User: The target is the RNA-binding protein KhpA from Bacillota, possibly just one domain of it: MKELLETIVFALVDEKDQVVITEEEDKDGNTVLKISAAPNDVGRIIGKNGNTITAIRKILRAYAVKQRKRVIVDVL

The starting binder is a nanobody: QLQLVESGGGLVQAGGSMRLSCAASRNADLGYVGWHRQAPGKQRELVAKIIVDETYYADSVKGRFTISRDNTKNTVYLQMNSLKVEDTAVYYCAAIDTSEEEWYWGQGTQVTVSS

Computed backbone of the complex, before any changes:
């Protein structure tokens, strides 16, 4: 899941060197993917009307269902 | 020139409740809205945020604080219950106008929790 998210985020941002994505599990068993990016790039990841982050979440959740996992995508 | 104006801060006794408000000066596409706080001598930290339709909370406030927004009023709220002395800080509203790709910050409102 992390590598898929990285591929998408690297395509969206200007400051690729500032992108850090971490993968953790929370107490409820969710896989939590956290995106750290340059301040100017956070808006690009979210997108107009939230459309970009919504699409990213939908893709990762569909992938996670096939892996029998729950995923949360957070932007720091 | 989006402006964020916080209100609702003040002095409250431990165990009490308080509601903060953050009014945006115009209707904007705010894909990120959130509350941060800074205690004396500490770095500013996230308290709670809404990214589109999902909410996130710092572990220290989960179960006690609730973030919400009313898009018809361009206002973001932070309901703070079961307040602790450790919650004493200046609370800042933050937002990203995704059409501008810019961060905006309020001036902050002081919250003081006394024992």
């Amino acid at each position: 899941m992390k590598e898929l998210l990285e591929t998408i985020v690297f395509a969206l941002v200007d400051e690729k060197d500032q992108v850090v994505i971490t993968e953790e599990e929370d107490k409820d068993g969710n896989t939590v993917l956290k995106i750290s990016a340059a301040p100017n790039d956070v808006g690009r990841i979210i997108g107009k009307n939230g459309n970009t982050i919504t699409a990213i979440r939908k893709i990762l959740r569909a992938y996670a269902v096939k892996q029998r996992k729950r995923v949360i995508v957070d932007v720091l | 020139q989006l402006q964020l104006v916080e209100s609702g801060g003040g002095l409250v006794q431990a165990g009490g409740s308080m509601r903060l408000s953050c009014a945006a000066s115009r209707n904007a596409d705010l894909g990120y809205v959130g509350w941060h706080r800074q205690a004396p001598g500490k770095q500013r930290e996230l308290v709670a945020k809404i990214i589109v339709d999902e909410t996130y909370y710092a572990d220290s406030v989960k179960g006690r604080f609730t973030i919400s927004r009313d898009n018809t009023k361009n206002t973001v709220y932070l309901q703070m219950n079961s307040l602790k002395v450790e919650d004493t800080a200046v609370y800042y509203c933050a937002a990203i106008d995704t059409s501008e790709e810019e961060w905006y910050w309020g001036q902050g409102t002081q919250v003081t929790v006394s024992s």

How does it sit?

Advisor: Structures and binding effects here are all computed, not measured, and reflect how a structure prediction model judges the interface. Numbering runs sequentially along each chain, without an antibody scheme.

The binder's CDR2 lies against the target strand around Asp74 and forms salt bridges with target Arg57, Arg61 and Asp74. CDR3 covers the target's helical stretch from Pro39 to Ile46, and CDR1 reaches the loop that follows.

User: The first step swaps binder Tyr32, which grazes target Ile46 and Val75, to Val. Is affinity enhanced over the start?

Advisor: No, predicted affinity is diminished. Val32 rests against target Ile46, but binder Ile51 shifts off that residue and binder Trp103 loses a hydrogen bond to target Pro39. Those losses may outweigh the gain.

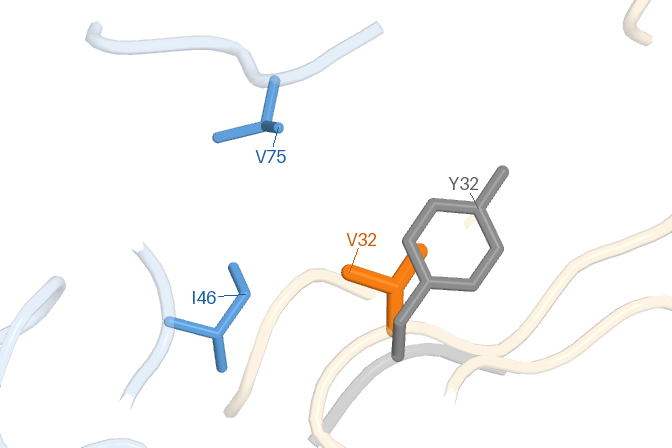
Tyr32 to Val near target Ile46 and Val75, with the old side chain gray, the new one orange and target residues blue. In every panel, a dashed line is a polar contact in that particular model; the discussion ignores those that don't recur across predictions.

User: Binder Asp29 hydrogen-bonds to the backbone of target Asn49, and binder Ile96 touches target Val42. What is your estimate for Asp29 to Ala together with Ile96 to Val?

Advisor: Binding weakens, by this estimate. No reliable docking emerges, so there are no contacts to interpret, and neither swap can be blamed alone.

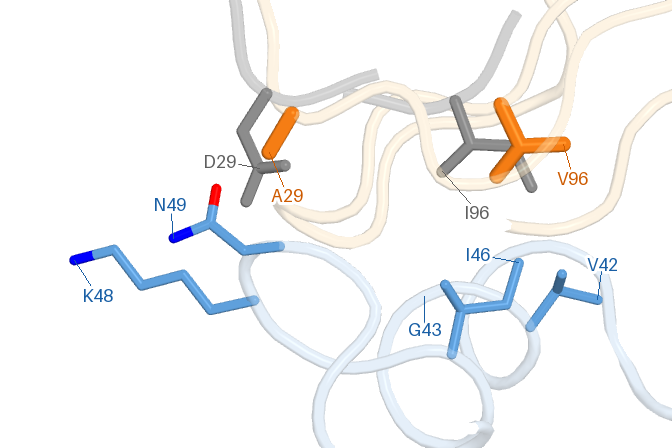
Asp29 to Ala and Ile96 to Val, with target Val42 and Asn49.

User: Would binder Gly31 to Ile improve our hit? The glycine only brushes target Ile46.

Advisor: No, a predicted setback, and the binder's placement is uncertain. Perhaps the loop needs glycine's small size or flexibility. The start remains the running best.

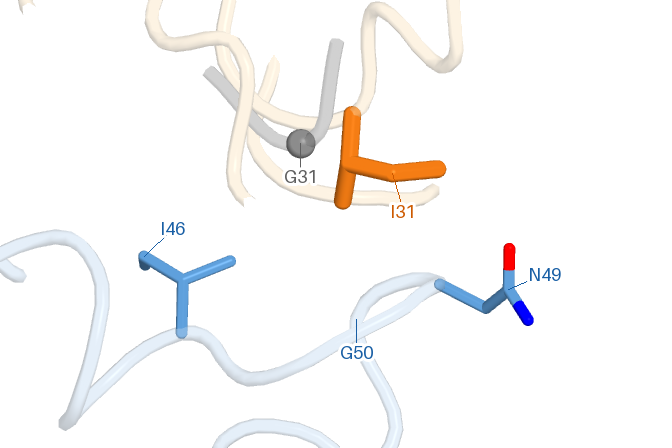
Gly31 to Ile, with target Ile46, Asn49 and Gly50.

User: Next come binder Tyr56 to Phe and Glu101 to Arg. The tyrosine touches target Asp74 and hydrogen-bonds to target Arg57 and Val73; the glutamate pairs with target Arg44. Is affinity enhanced?

Advisor: Yes, enhanced in the prediction, and both swaps carry forward. Phe56 gives up the hydrogen bonds and lies against target Ile72 and Asp74. Arg101 contacts target Gly43 and Arg44, despite the like charge. Better packing may offset the lost polar bonds, but neither swap can claim the credit alone.

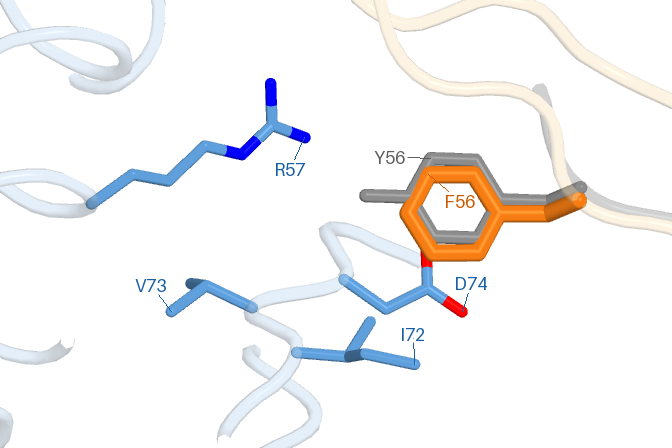
Tyr56 to Phe, with target Arg57, Ile72, Val73 and Asp74.

User: Binder Ile96 sits against target Val42. Does Ile96 to Phe strengthen, weaken or preserve binding?

Advisor: It weakens it, by this estimate. The ring reaches target Val42 and Gly43, but other binder residues lose contacts with target Arg44, Ile46 and Arg57. The bulk may unsettle the surrounding fit in this design.

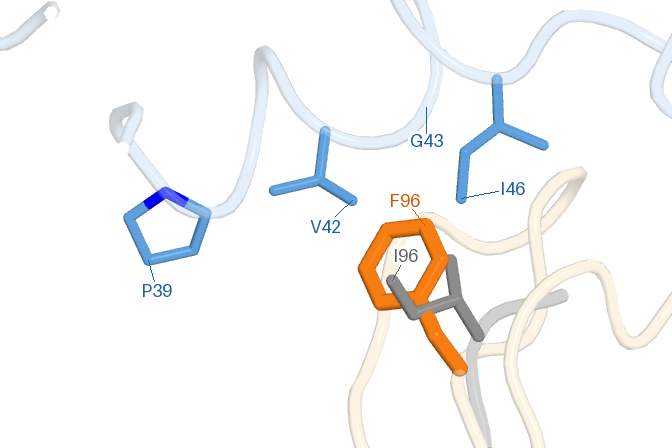
Ile96 to Phe, with target Pro39, Val42, Gly43 and Ile46.

User: Binder Glu54 lies along target Arg57 and forms a salt bridge with it. Would Glu54 to Trp be an improvement?

Advisor: No, a computed setback. Trp54 still touches that arginine but cannot pair with its charge, and binder Ile51 and Asp53 lose their polar bonds to it too. This basic patch seems to prefer an acidic partner.

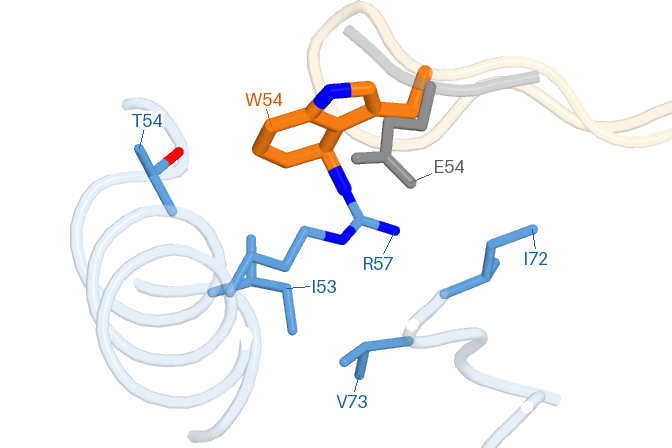
Glu54 to Trp, with target Ile53, Thr54 and Arg57.

User: Back at binder Tyr32, skimming target Ile46 and Val75, does Tyr32 to Met enhance affinity?

Advisor: Yes, modelled affinity is enhanced, making this the running best. Met32 settles on target Ile46, while binder Ile51 trades that contact for target Asp74. Valine reached Ile46 too, so the difference may lie in methionine's longer, flexible chain, though the background has also changed.

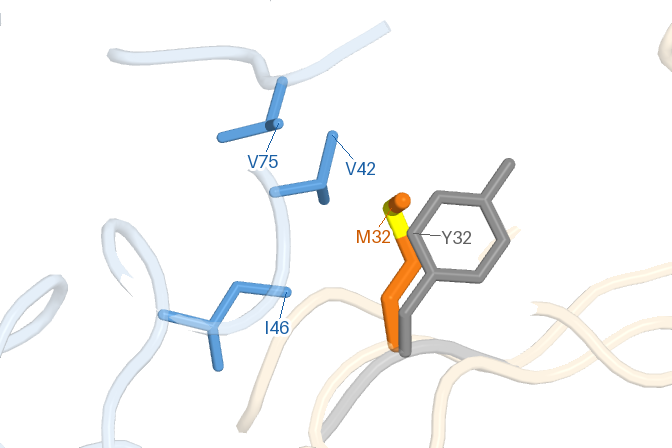
Tyr32 to Met, with target Val42, Ile46 and Val75.

User: Binder Ser99 has no consistent target contact. What is your estimate for Ser99 to Asp?

Advisor: Binding is preserved, by this estimate, so Ser99 stays. The aspartate only grazes target Lys48, probably too loosely for their opposite charges to help.

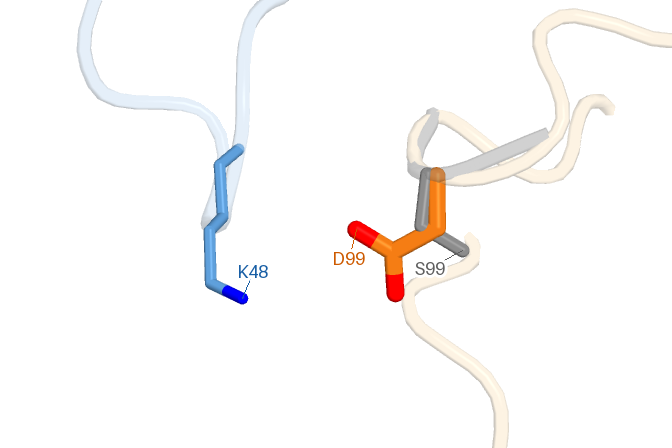
Ser99 to Asp, with target Lys48.

User: Binder Thr98 rests on target Ile46 and Gly47. Would Thr98 to Val improve our hit?

Advisor: No, it is predicted to be a lateral change, and Thr98 stays. Valine has a similar shape and keeps both contacts, suggesting the hydroxyl contributes little.

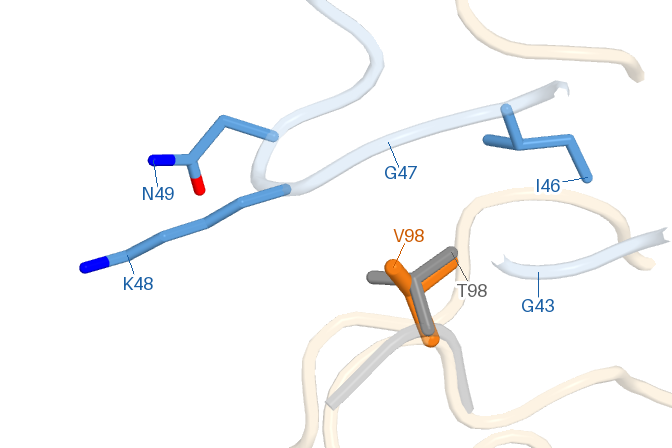
Thr98 to Val, with target Ile46 and Gly47.

User: Binder Phe56 covers target Ile72 and Asp74. Does Phe56 to Asn enhance affinity over the running best?

Advisor: No, predicted affinity is greatly diminished. Asn56 leaves Ile72 and hardly reaches Asp74, which binder Ile51 also lets go. A small polar group apparently cannot replace the ring's broad surface against this strand.

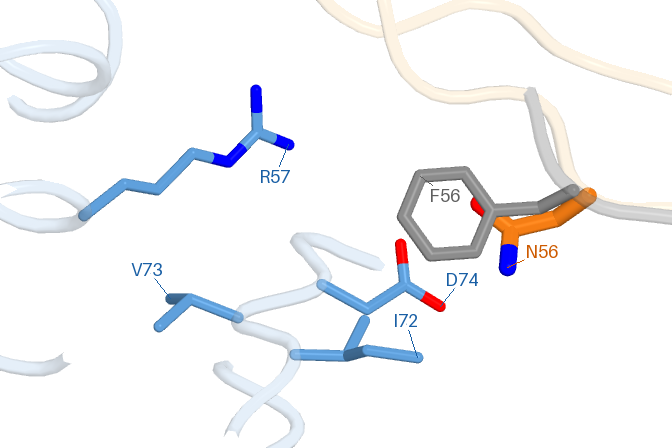
Phe56 to Asn, with target Ile72, Val73 and Asp74.

User: Binder Val52 nestles against target Gly50. How do you expect Val52 to Leu to affect binding?

Advisor: It weakens sharply, by this estimate. Leu52 still meets Gly50, so the contacts don't explain the drop. Packing against a glycine means approaching the backbone closely, which may leave no room for a longer side chain.

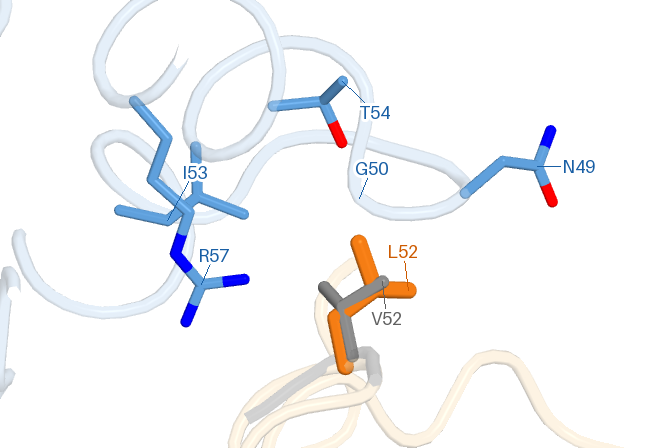
Val52 to Leu, with target Gly50, Ile53 and Thr54.

User: Binder Ile96 still touches target Val42. Would Ile96 to Phe improve the present running best?

Advisor: Yes, a predicted improvement, and it is kept. Phe96 spans target Val42, Gly43 and now Ile46. Binder Thr98 gains target Gly43, and binder Arg101 hydrogen-bonds to the backbone of target Asn40, although binder Trp103 leaves target Pro39. Only binder Met32 differs from the earlier attempt, so it probably lets the ring fit.

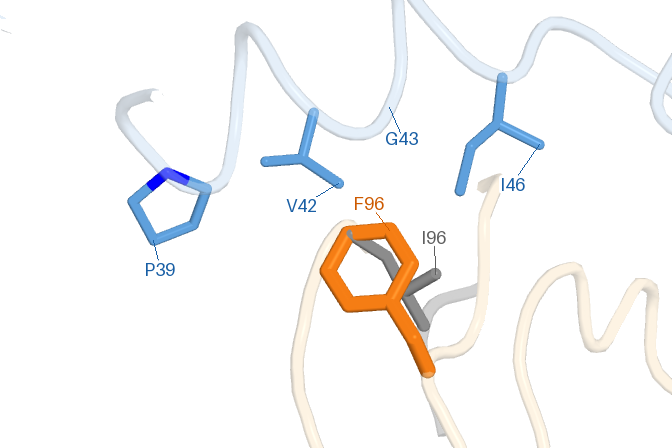
Ile96 to Phe, with target Pro39, Val42, Gly43 and Ile46.

User: With that ring across target Val42, Gly43 and Ile46, does binder Phe96 to Leu enhance affinity?

Advisor: No, computed affinity is diminished. Leu96 keeps only Val42, while binder Met32 loses target Ile46 and binder Thr98 loses target Gly43. Leucine seems too small to cover the patch.

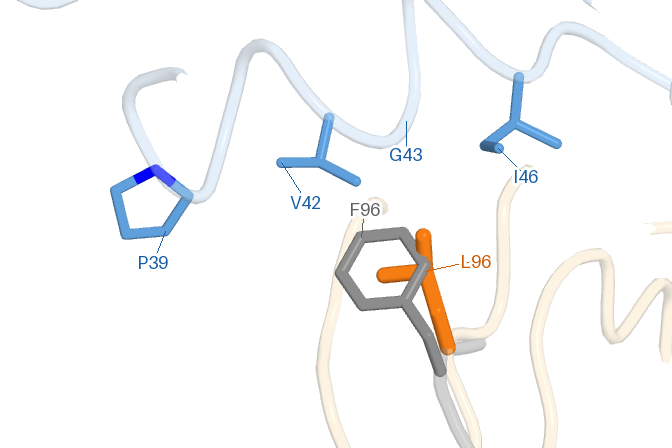
Phe96 to Leu, with target Val42, Gly43 and Ile46.

User: Binder Trp103 now lacks a stable target contact. Does Trp103 to Tyr strengthen, weaken or preserve binding?

Advisor: It preserves it, by this estimate, and Trp103 stays. Tyr103 touches target Pro39 and hydrogen-bonds to the backbone of target Leu76, but these extra contacts bring no evident benefit.

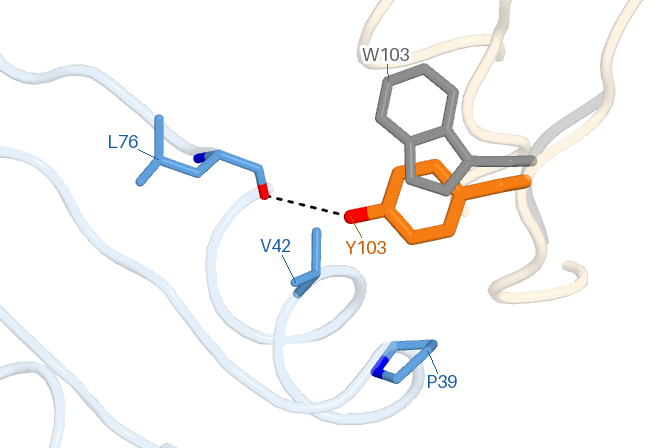
Trp103 to Tyr, with target Pro39, Val42 and Leu76.

User: Binder Ile51 contacts target Arg57, Asp74 and Val75, and its backbone hydrogen-bonds to that arginine. Would Ile51 to Val improve our hit?

Advisor: Yes, a modelled improvement, and it joins the running best. Val51 keeps the hydrogen bond but packs only against target Val75. The contacts alone don't explain the gain; a shorter side chain may ease crowding.

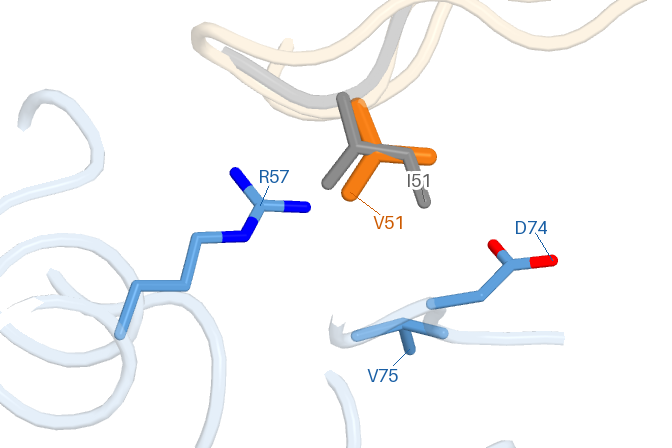
Ile51 to Val, with target Arg57, Asp74 and Val75.

User: Binder Thr98 now touches target Gly43 as well as Ile46 and Gly47. Does Thr98 to Val enhance affinity at this step?

Advisor: No, predicted affinity is comparable, and Thr98 remains. Valine drops Gly43 but holds the other two, again suggesting that shape matters more than polarity here.

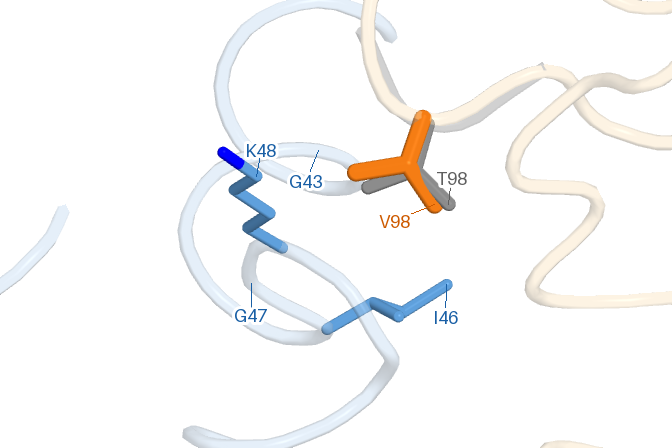
Thr98 to Val, with target Gly43, Ile46 and Gly47.

User: Binder Phe96 still spans target Val42, Gly43 and Ile46. What is your estimate for Phe96 to Leu with binder Val51 in place?

Advisor: Binding weakens greatly, by this estimate. Leucine again reaches only Val42. Binder Arg101 moves from target Gly43 onto Arg44 and loses its hydrogen bond to target Asn40, so the ring may also help position its neighbors.

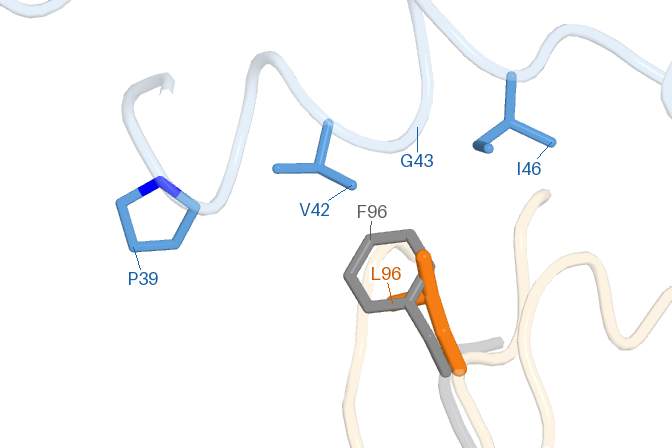
Phe96 to Leu, with target Pro39, Val42, Gly43 and Ile46.

User: Which design comes out best overall?

Advisor: The binder carrying Tyr32 to Met, Ile51 to Val, Tyr56 to Phe, Ile96 to Phe and Glu101 to Arg. It is predicted to bind far better than the start, with a confidently modelled interface.

Its sequence is: QLQLVESGGGLVQAGGSMRLSCAASRNADLGMVGWHRQAPGKQRELVAKIVVDETFYADSVKGRFTISRDNTKNTVYLQMNSLKVEDTAVYYCAAFDTSEREWYWGQGTQVTVSS

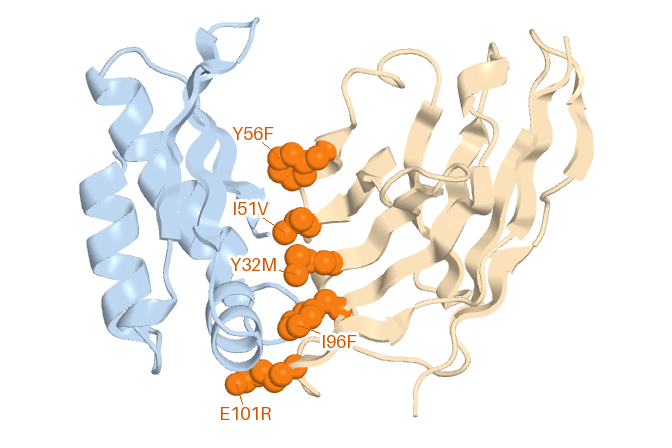
The whole final complex, with the target pale blue, the binder pale orange and side chains that differ from the start as orange spheres.

User: What does this target want from a binder?

Advisor: The predictions favor two aromatic anchors: binder Phe56 against target Ile72 and Asp74, and binder Phe96 across target Val42, Gly43 and Ile46. The latter helps with flexible Met at binder position 32, but not with Tyr. They also favor compact valines at binder positions 51 and 52, facing target Val75 and Gly50, while position 98 accepts Thr or Val.

Around this packing, the favored design pairs binder Asp53 and Glu54 with target Arg57 and Arg61, and binder Lys49 with target Asp74. Binder Asp29 and Arg101 hydrogen-bond to the target backbone. Of these polar positions, only 54 is tested alone.

In the binder, the predictions argue against replacing the ring at 56 with Asn or the ring at 96 with Leu, lengthening Val52, putting Val at 32, and trading Gly31 or Glu54 for a bulky hydrophobic residue.